The target is Endonuclease V.

Target sequence: MEIRETHLFNLTPGEAARLQEALRARVRLSGDMGEVSLLAGADASYTKGSDEIYAVAVALRYPDLTVVERVSASAKTSFPYIPGLLTFREGPALLEAFRRLRSEPDVIFFDGQGIAHPRGLGIASHMGVLLDRPAVGVAKSLLVGTAAEPGAGRGSASPIRHHGETIGMAVRTKERTKPVYVSVGHRIALSQAVDLVLATARGYRLPEPTRQAHLFANAARRAGSGEDRQTDLLPPDAPGEE

Starting binder sequence: DKEERELDQEWLRLYRELKELRKAGKVSKKEMKAGQKYLNAAFDKPPETRRILYKKLDAFLKAKKAQ

Modelled complex:
């Protein structure tokens, strides 16, 4: 894909936070996404103790969820691990992965927050703005805000509340598993994001774009790091993918 | 703003010092986690608050370095 915009990622945490605040104004909470025929999932992985970030993008045909393209890239990071600033670690490798992607996805799923974030710019919103694509954040836990436990049935949802506003939905994608936390990334309405997450969650907690990206990110990391341990396929319900 | 840049750089200095002391075995794994959580909570506070928080962490790290 052509990347229309980028910025410096090697910033201090304070500079990074101020950049997030500036970029937040560019996030769009409604969509013009039209017919959806191609999805992507994106994720990053790393070896413990290494500065190397392994990023992937996986394109899936919709609605059948057939994988049609997988790309990977890596980059070193010196940015510290700080919840709410992870984009500054993972962003360079993710952008390089998307540059290699030949497919043009209609919606991109990120493992992490969209607007459900301290400065309203989680990884899905940040990447959505830079890529100028509809994007959804699907996270395994809350970063900010609170949500009541959604009902037990698949499709049950509860709003994520923060400072008097709804910033996402806690969604039960599979009975007897933890909900996922869905937030708008960019150029999509929250209701459309929730519907798409439910439509792509096919027997697992995580929707297929996210799940496929997790699997491929772990494979790319092991191949790049020289570690030969096979651990990424053990839990089919992806609670261990948290 | 010059003050913001100085506080940003002090955050980085403290972070690097904490990591160096962990590698040298002068801070425990538990202390490393606590120091990281402390820094993660501090970087977006008002300048006056950040000065106080960074001074306290600096004193802790200096004591650990001296042992």
């Amino acid at each position: 894909m052509e990347i229309r915009e980028t910025h410096l990622f090697n910033l201090t945490p304070g500079e990074a936070a101020r950049l997030q605040e500036a970029l937040r104004a560019r996030v769009r909470l409604s969509g013009d996404m039209g017919e959806v025929s191609l999805l992507a999932g994106a994720d990053a992985s790393y070896t413990k103790g290494s500065d190397e970030i392994y990023a992937v993008a996986v394109a899936l045909r919709y609605p059948d969820l057939t994988v049609v393209e997988r790309v990977s890239a890596s980059a070193k990071t010196s940015f510290p691990y700080i919840p709410g600033l992870l984009t500054f670690r993972e962003g360079p490798a993710l952008l390089e992965a998307f540059r290699r992607l030949r497919s043009e996805p209609d919606v991109i799923f990120f493992d992490g927050q969209g607007i459900a974030h301290p400065r309203g710019l989680g990884i899905a919103s940040h990447m959505g703005v830079l890529l100028d694509r509809p994007a959804v954040g699907v996270a395994k836990s809350l970063l900010v805000g609170t949500a009541a436990e959604p009902g037990a049935g698949r499709g049950s949802a509860s709003p994520i509340r923060h400072h008097g506003e709804t910033i996402g939905m806690a969604v039960r994608t599979k009975e007897r598993t933890k909900p996922v936390y869905v937030s708008v990334g960019h150029r999509i309405a929250l209701s459309q994001a929730v519907d798409l997450v439910l439509a792509t969650a096919r027997g697992y907690r995580l929707p297929e774009p996210t799940r496929q990206a997790h699997l491929f990110a772990n494979a790319a990391r092991r191949a790049g790091s020289g570690e030969d341990r096979q651990t990424d396929l053990l839990p089919p319900d992806a609670p261990g993918e948290e | 703003d010059k003050e913001e840049r100085e506080l940003d750089q002090e955050w980085l200095r403290l972070y690097r010092e904490l990591k160096e002391l962990r590698k040298a075995g002068k801070v425990s794994k538990k202390e490393m986690k606590a120091g990281q959580k402390y820094l993660n909570a501090a970087f977006d506070k008002p300048p006056e608050t950040r000065r106080i928080l960074y001074k306290k962490l600096d004193a802790f790290l200096k004591a650990k370095k001296a042992q």

Every structure and every effect on binding described here came from computation, not experiment.

The binder bearing Y15→T was predicted to underperform the reference, initially the starting design, by a wide margin. Y15, in the binder's first helix, had rested against target P80, and with threonine the complex could not be modelled reliably. Aromatic rings pair well with proline, and the short threonine probably could not replace that contact.

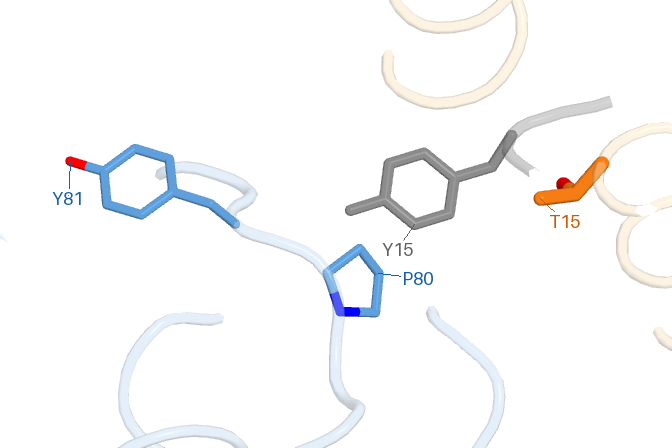
Y15→T near target P80 and Y81, with the old side chain gray, the new one orange and target residues blue. These views use one predicted model apiece and draw its polar contacts as dashes; the discussion ignores those that don't recur across predictions.

The variant combining E4→M, L12→M and N40→M was predicted to leave the binder better able to bind. In helix 1, M4 traded a salt bridge with target R18 for packing against that arginine, while M12 kept leucine's contact with target T12. In helix 2, M40 met target I82, as asparagine had. The flexible, nonpolar methionines may have suited these surfaces, although none could be credited alone. All three were carried into the new reference.

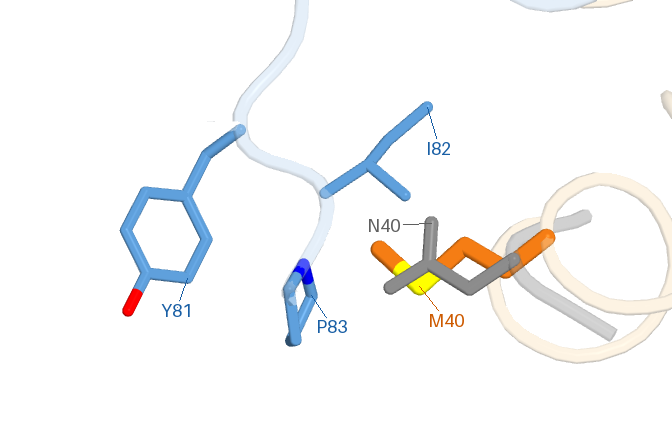
N40→M beside target Y81, I82 and P83.

For D8→N, Y15→K and D44→S together, the computed call was that binding fell sharply. No dependable binding arrangement emerged. In the reference, D8 in helix 1 and D44 in the loop after helix 2 formed salt bridges with target R18 and R119, respectively. This candidate removed both charges as well as the ring against target P80, so the losses could not be separated.

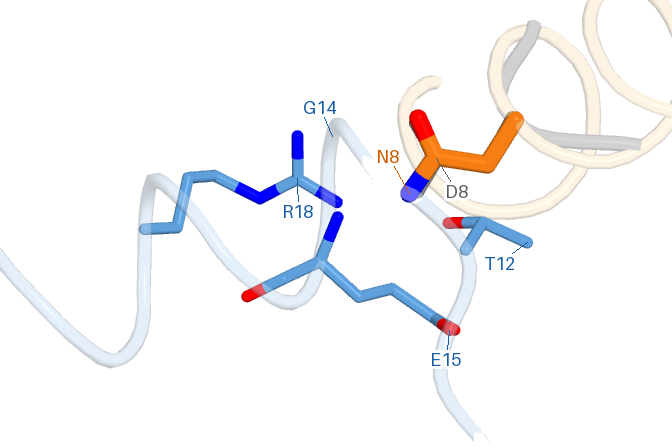
D8→N, overlaid on the earlier pose, with target T12, G14, E15 and R18.

The binder bearing F43→Y underperformed the reference in the prediction. F43, in helix 2, had nestled against target P13, I82 and L85. Tyrosine kept those contacts, touched target A17 and hydrogen-bonded to target R119, while the binder shifted position. These apparent gains did not explain the decline, and phenylalanine stayed.

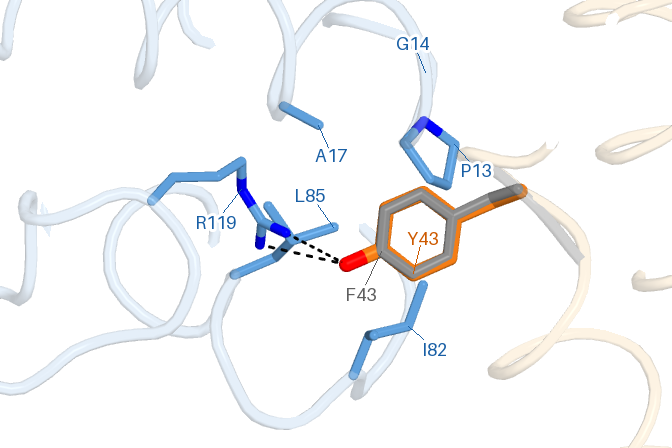
F43→Y, with the old binder overlaid on the new pose, among target P13, A17, I82, L85 and R119.

The variant with Q9→S and D44→Y was expected to be far less able to bind, and its placement on the target was uncertain. Q9, in helix 1, had made no lasting target contact, whereas D44 had paired with target R119. Replacing that carboxylate with a bulky neutral ring was the likelier cause, though it was not tested alone.

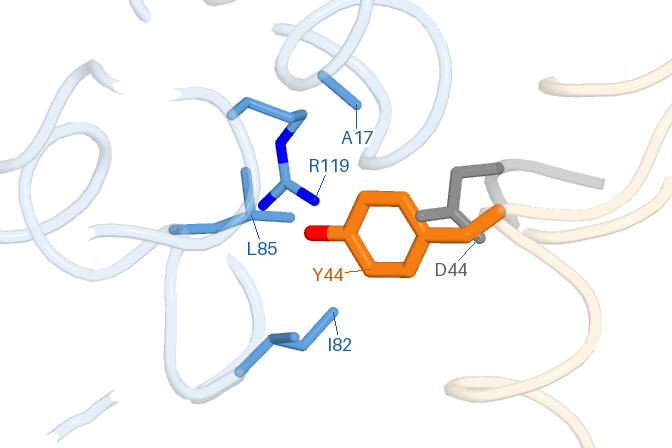
D44→Y, overlaid on the earlier pose, near target A17, I82, L85 and R119.

The call for M4→Q was that predicted binding stayed about level. Glutamine lay against target R18 just as methionine had, suggesting that a long neutral side chain could serve here whether polar or not. The reference kept M4.

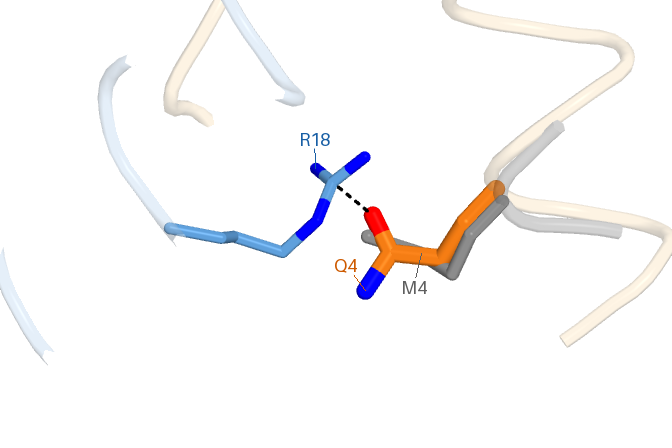
M4→Q next to target R18.

The binder bearing Y15→S was predicted to fall far short of the reference. Serine removed the ring that had met target P80, and no trustworthy pose was found. As with threonine, keeping a hydroxyl on a short side chain appeared to be no substitute for the broad aromatic surface.

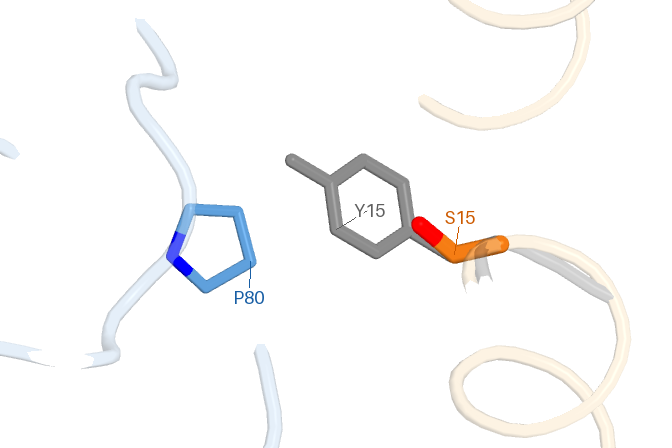
Y15→S, overlaid on the earlier pose, with target P80.

The M40→A variant was computed to be better able to bind. Alanine still touched target I82, but the binder settled differently. Its D8 moved from target T12 to G14 and away from the like-charged E15, its D44 gained contact with target P118, and its R50 drew away from target R18. The smaller side chain may have allowed a fit with less charge repulsion. A40 entered the reference.

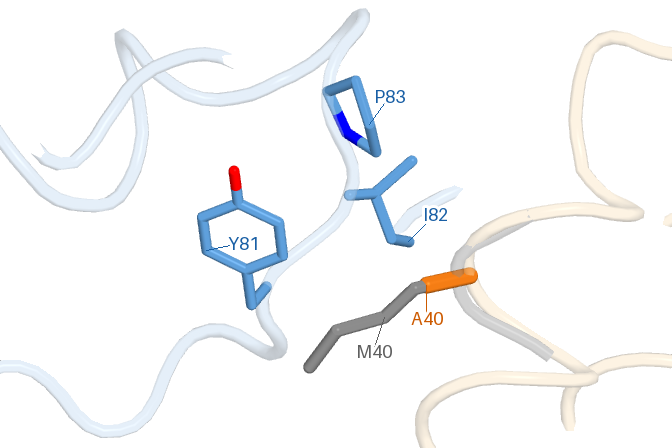
M40→A, with the old binder overlaid on the new pose, beside target Y81, I82 and P83.

For D8→Q, the prediction was that binding went down. Glutamine preserved the contact with target G14 but lost the salt bridge to target R18, and the pose moved. This single mutation suggested that the negative charge was useful and that a neutral amide could not replace it.

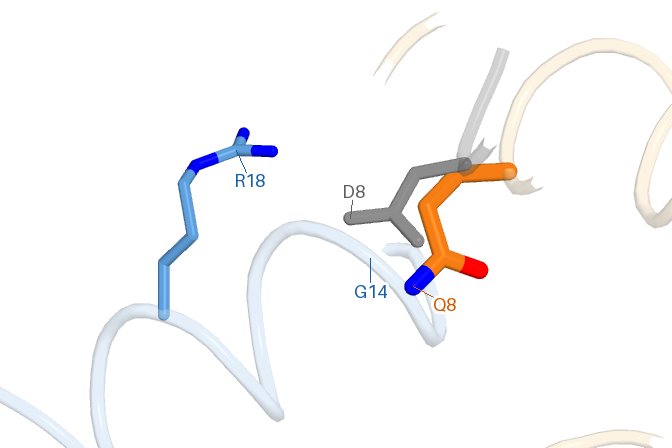
D8→Q near target G14 and R18.

The binder bearing M12→V, A40→P and D44→Q was modelled as greatly underperforming the reference, with no convincing docked arrangement. M12 had touched target T12 and P13, A40 had touched target I82, and D44 had met target P118 while pairing with R119. Valine's shorter reach, proline's tendency to disrupt a helix and the missing charge could each have contributed.

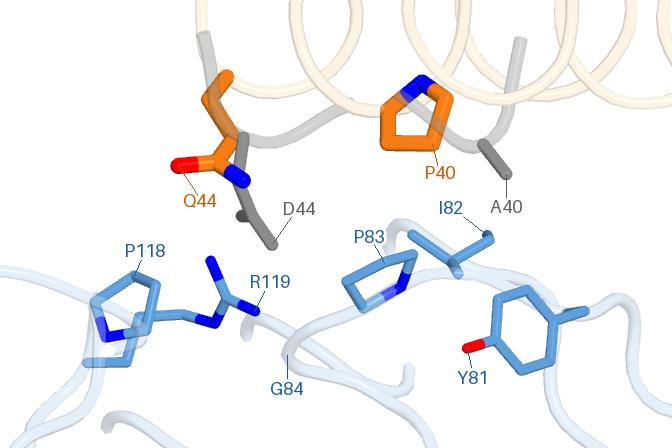
D44→Q and A40→P near target I82, P83, P118 and R119.

The variant with M32→A and F43→Y was predicted to be better able to bind. In helix 2, A32 touched target L233, where methionine had made no consistent contact. Y43 retained the ring's contacts with target P13, A17, I82 and L85, and it also lay against and hydrogen-bonded to target R119. As the pose shifted, binder D8 returned to target T12 and E15, binder R50 again approached target R18, and binder D44 left target P118.

Both mutations were carried forward. F43→Y had been unfavorable when the binder held M32 and M40, so its effect may have depended on the surrounding residues, or M32→A may have supplied the gain.

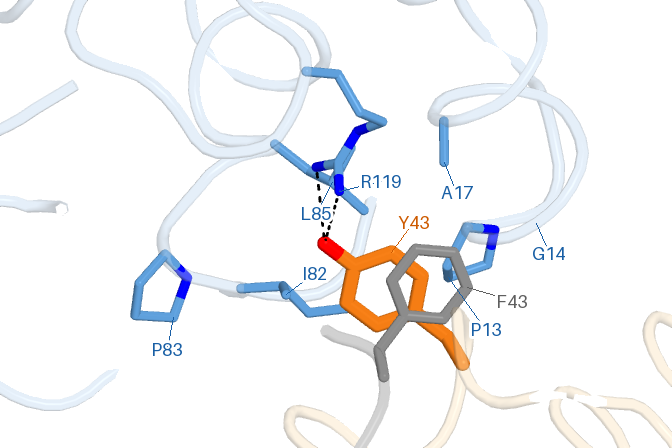
F43→Y among target P13, A17, I82, L85 and R119.

The computed call for R50→Q was that binding went up. R50, in the binder's third helix, had placed its positive charge near target R18. Glutamine made no persistent target contact, and the binder adjusted its position. The benefit probably came from removing repulsion, which can help even when no contact is added. Q50 joined the reference.

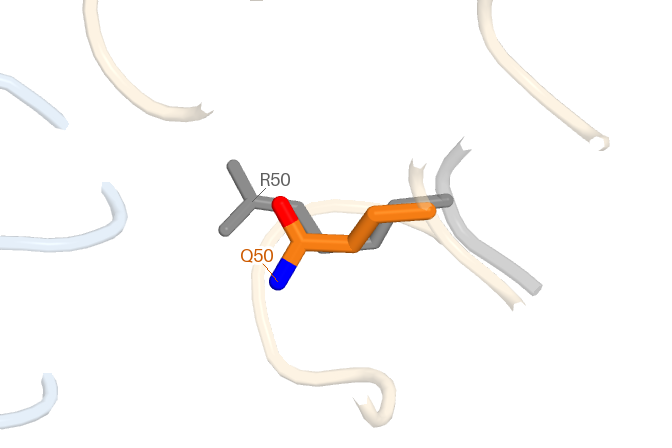
R50→Q, with no target residue close enough to be drawn.

The binder bearing D8→E and Y43→P was predicted to perform far below the reference and could not be placed with confidence. Glutamate kept the charge that had paired with target R18, though on a longer side chain. Proline removed the ring spanning target P13, A17, I82, L85 and R119 and may have distorted helix 2. It was the more likely culprit, but the pairing left glutamate's own effect unknown.

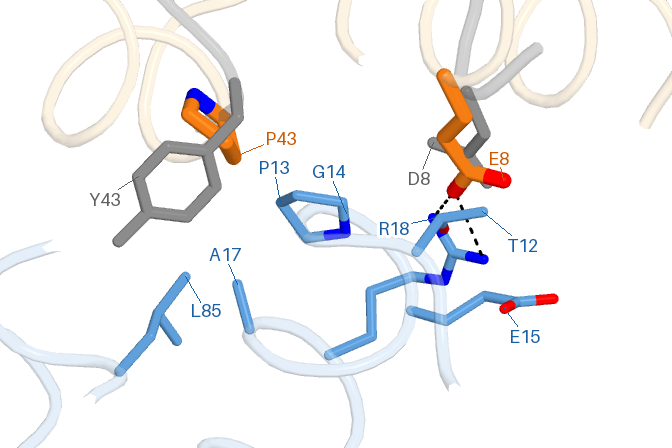
Y43→P and D8→E with target T12, P13, E15, A17, R18 and L85.

The variant with D8→K and A40→K was expected to be much less able to bind, and it yielded no reliable complex. K8 put a positive charge where aspartate had paired with target R18. K40 put a long, charged side chain where alanine had met the hydrophobic target I82. Either mismatch might have been enough.

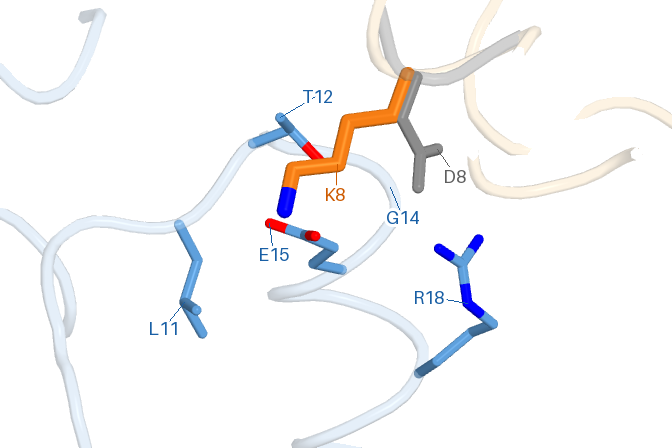
D8→K, overlaid on the earlier pose, near target T12, G14, E15 and R18.

For D8→L, the call was a steep drop in predicted binding, and the pose became uncertain. Aspartate had touched target T12 and formed its salt bridge with R18 despite the nearby E15. Leucine removed the repulsion and the attraction alike. Together with the glutamine result, this suggested that pairing with the arginine mattered more, and that a hydrophobic group suited this charged patch poorly.

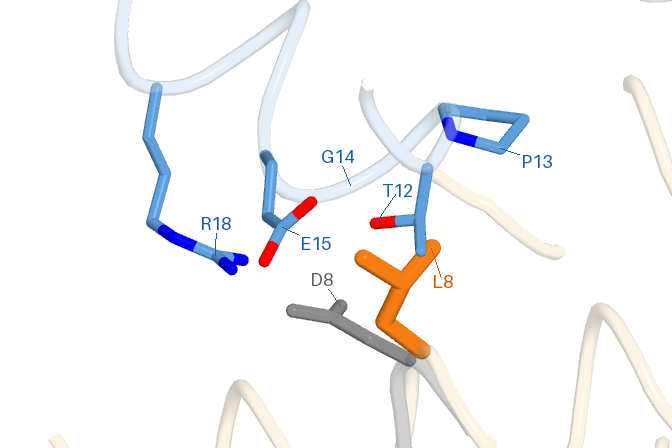
D8→L, overlaid on the earlier pose, near target T12, G14, E15 and R18.

The binder bearing Y15→F performed about like the reference in the prediction. Phenylalanine maintained the contact with target P80 without a hydroxyl. Set beside the threonine and serine candidates, this pointed to the ring as the useful part of the residue. The reference retained Y15.

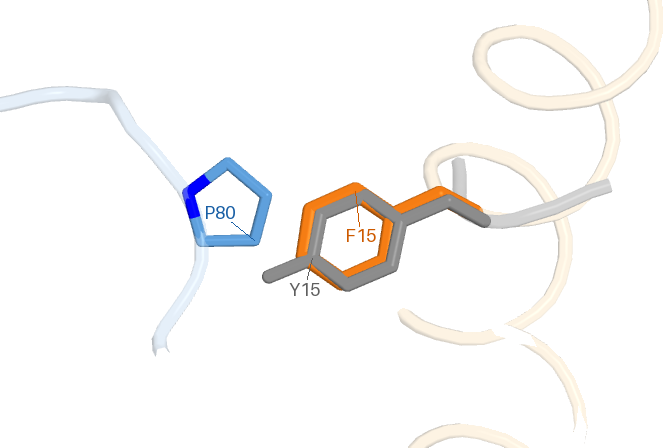
Y15→F against target P80.

The variant with M4→A, Y43→I and D44→H was predicted to be far less able to bind. A4 only grazed target R18. I43 touched target P13 and G14 but lost A17, I82, L85 and R119. H44 exchanged the salt bridge for hydrogen bonds to target R119 and the backbone of P83, while binder D8 gained contact with target G14. The new contacts apparently could not offset the lost packing and charge pairing, though no one mutation could be singled out.

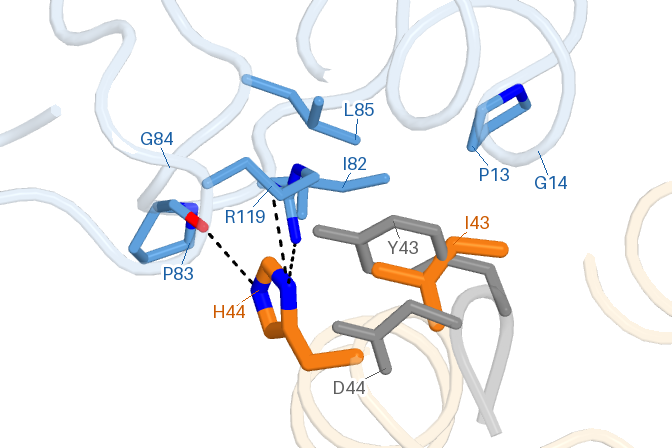
Y43→I and D44→H among target P13, G14, I82, P83, L85 and R119.

The best design overall was the reference established by R50→Q. It differed from the start by E4→M, L12→M, M32→A, N40→A, F43→Y and R50→Q, and it was predicted to bind far better, with a confidently modelled interface.

Final binder sequence: DKEMRELDQEWMRLYRELKELRKAGKVSKKEAKAGQKYLAAAYDKPPETQRILYKKLDAFLKAKKAQ

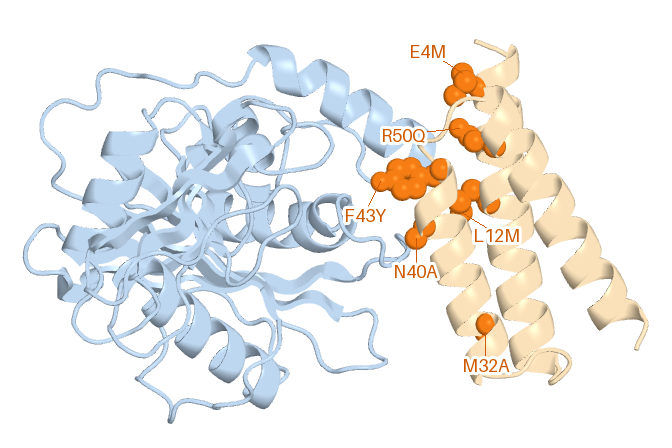
The final complex, with the target pale blue, the binder pale orange and the side chains that differ from the start as orange spheres.

Against this target, the predictions favored aromatic rings over the patch formed by its P13, P80, I82 and L85. Binder position 15 accepted tyrosine or phenylalanine against P80. Position 43 carried a ring in every reference, with tyrosine also reaching target R119, although it appeared in an improved candidate only alongside A32 and A40. Binder W11 contacted target P13, P80 and I82 but was never varied. Beside target I82, the small alanine was preferred to methionine at position 40.

Around this patch, the predictions favored aspartates facing the target's arginines: binder D8 with R18 and, on evidence from combined mutations only, binder D44 with R119. Methionine or glutamine served at position 4 against target R18, methionine at position 12 met target T12, and neutral glutamine was preferred to arginine at position 50. They argued against short polar side chains at position 15, loss of either aspartate's charge, and positive charge near target R18. Proline at position 40 or 43 and lysine at position 40 also looked best avoided, though each was tested only with other mutations.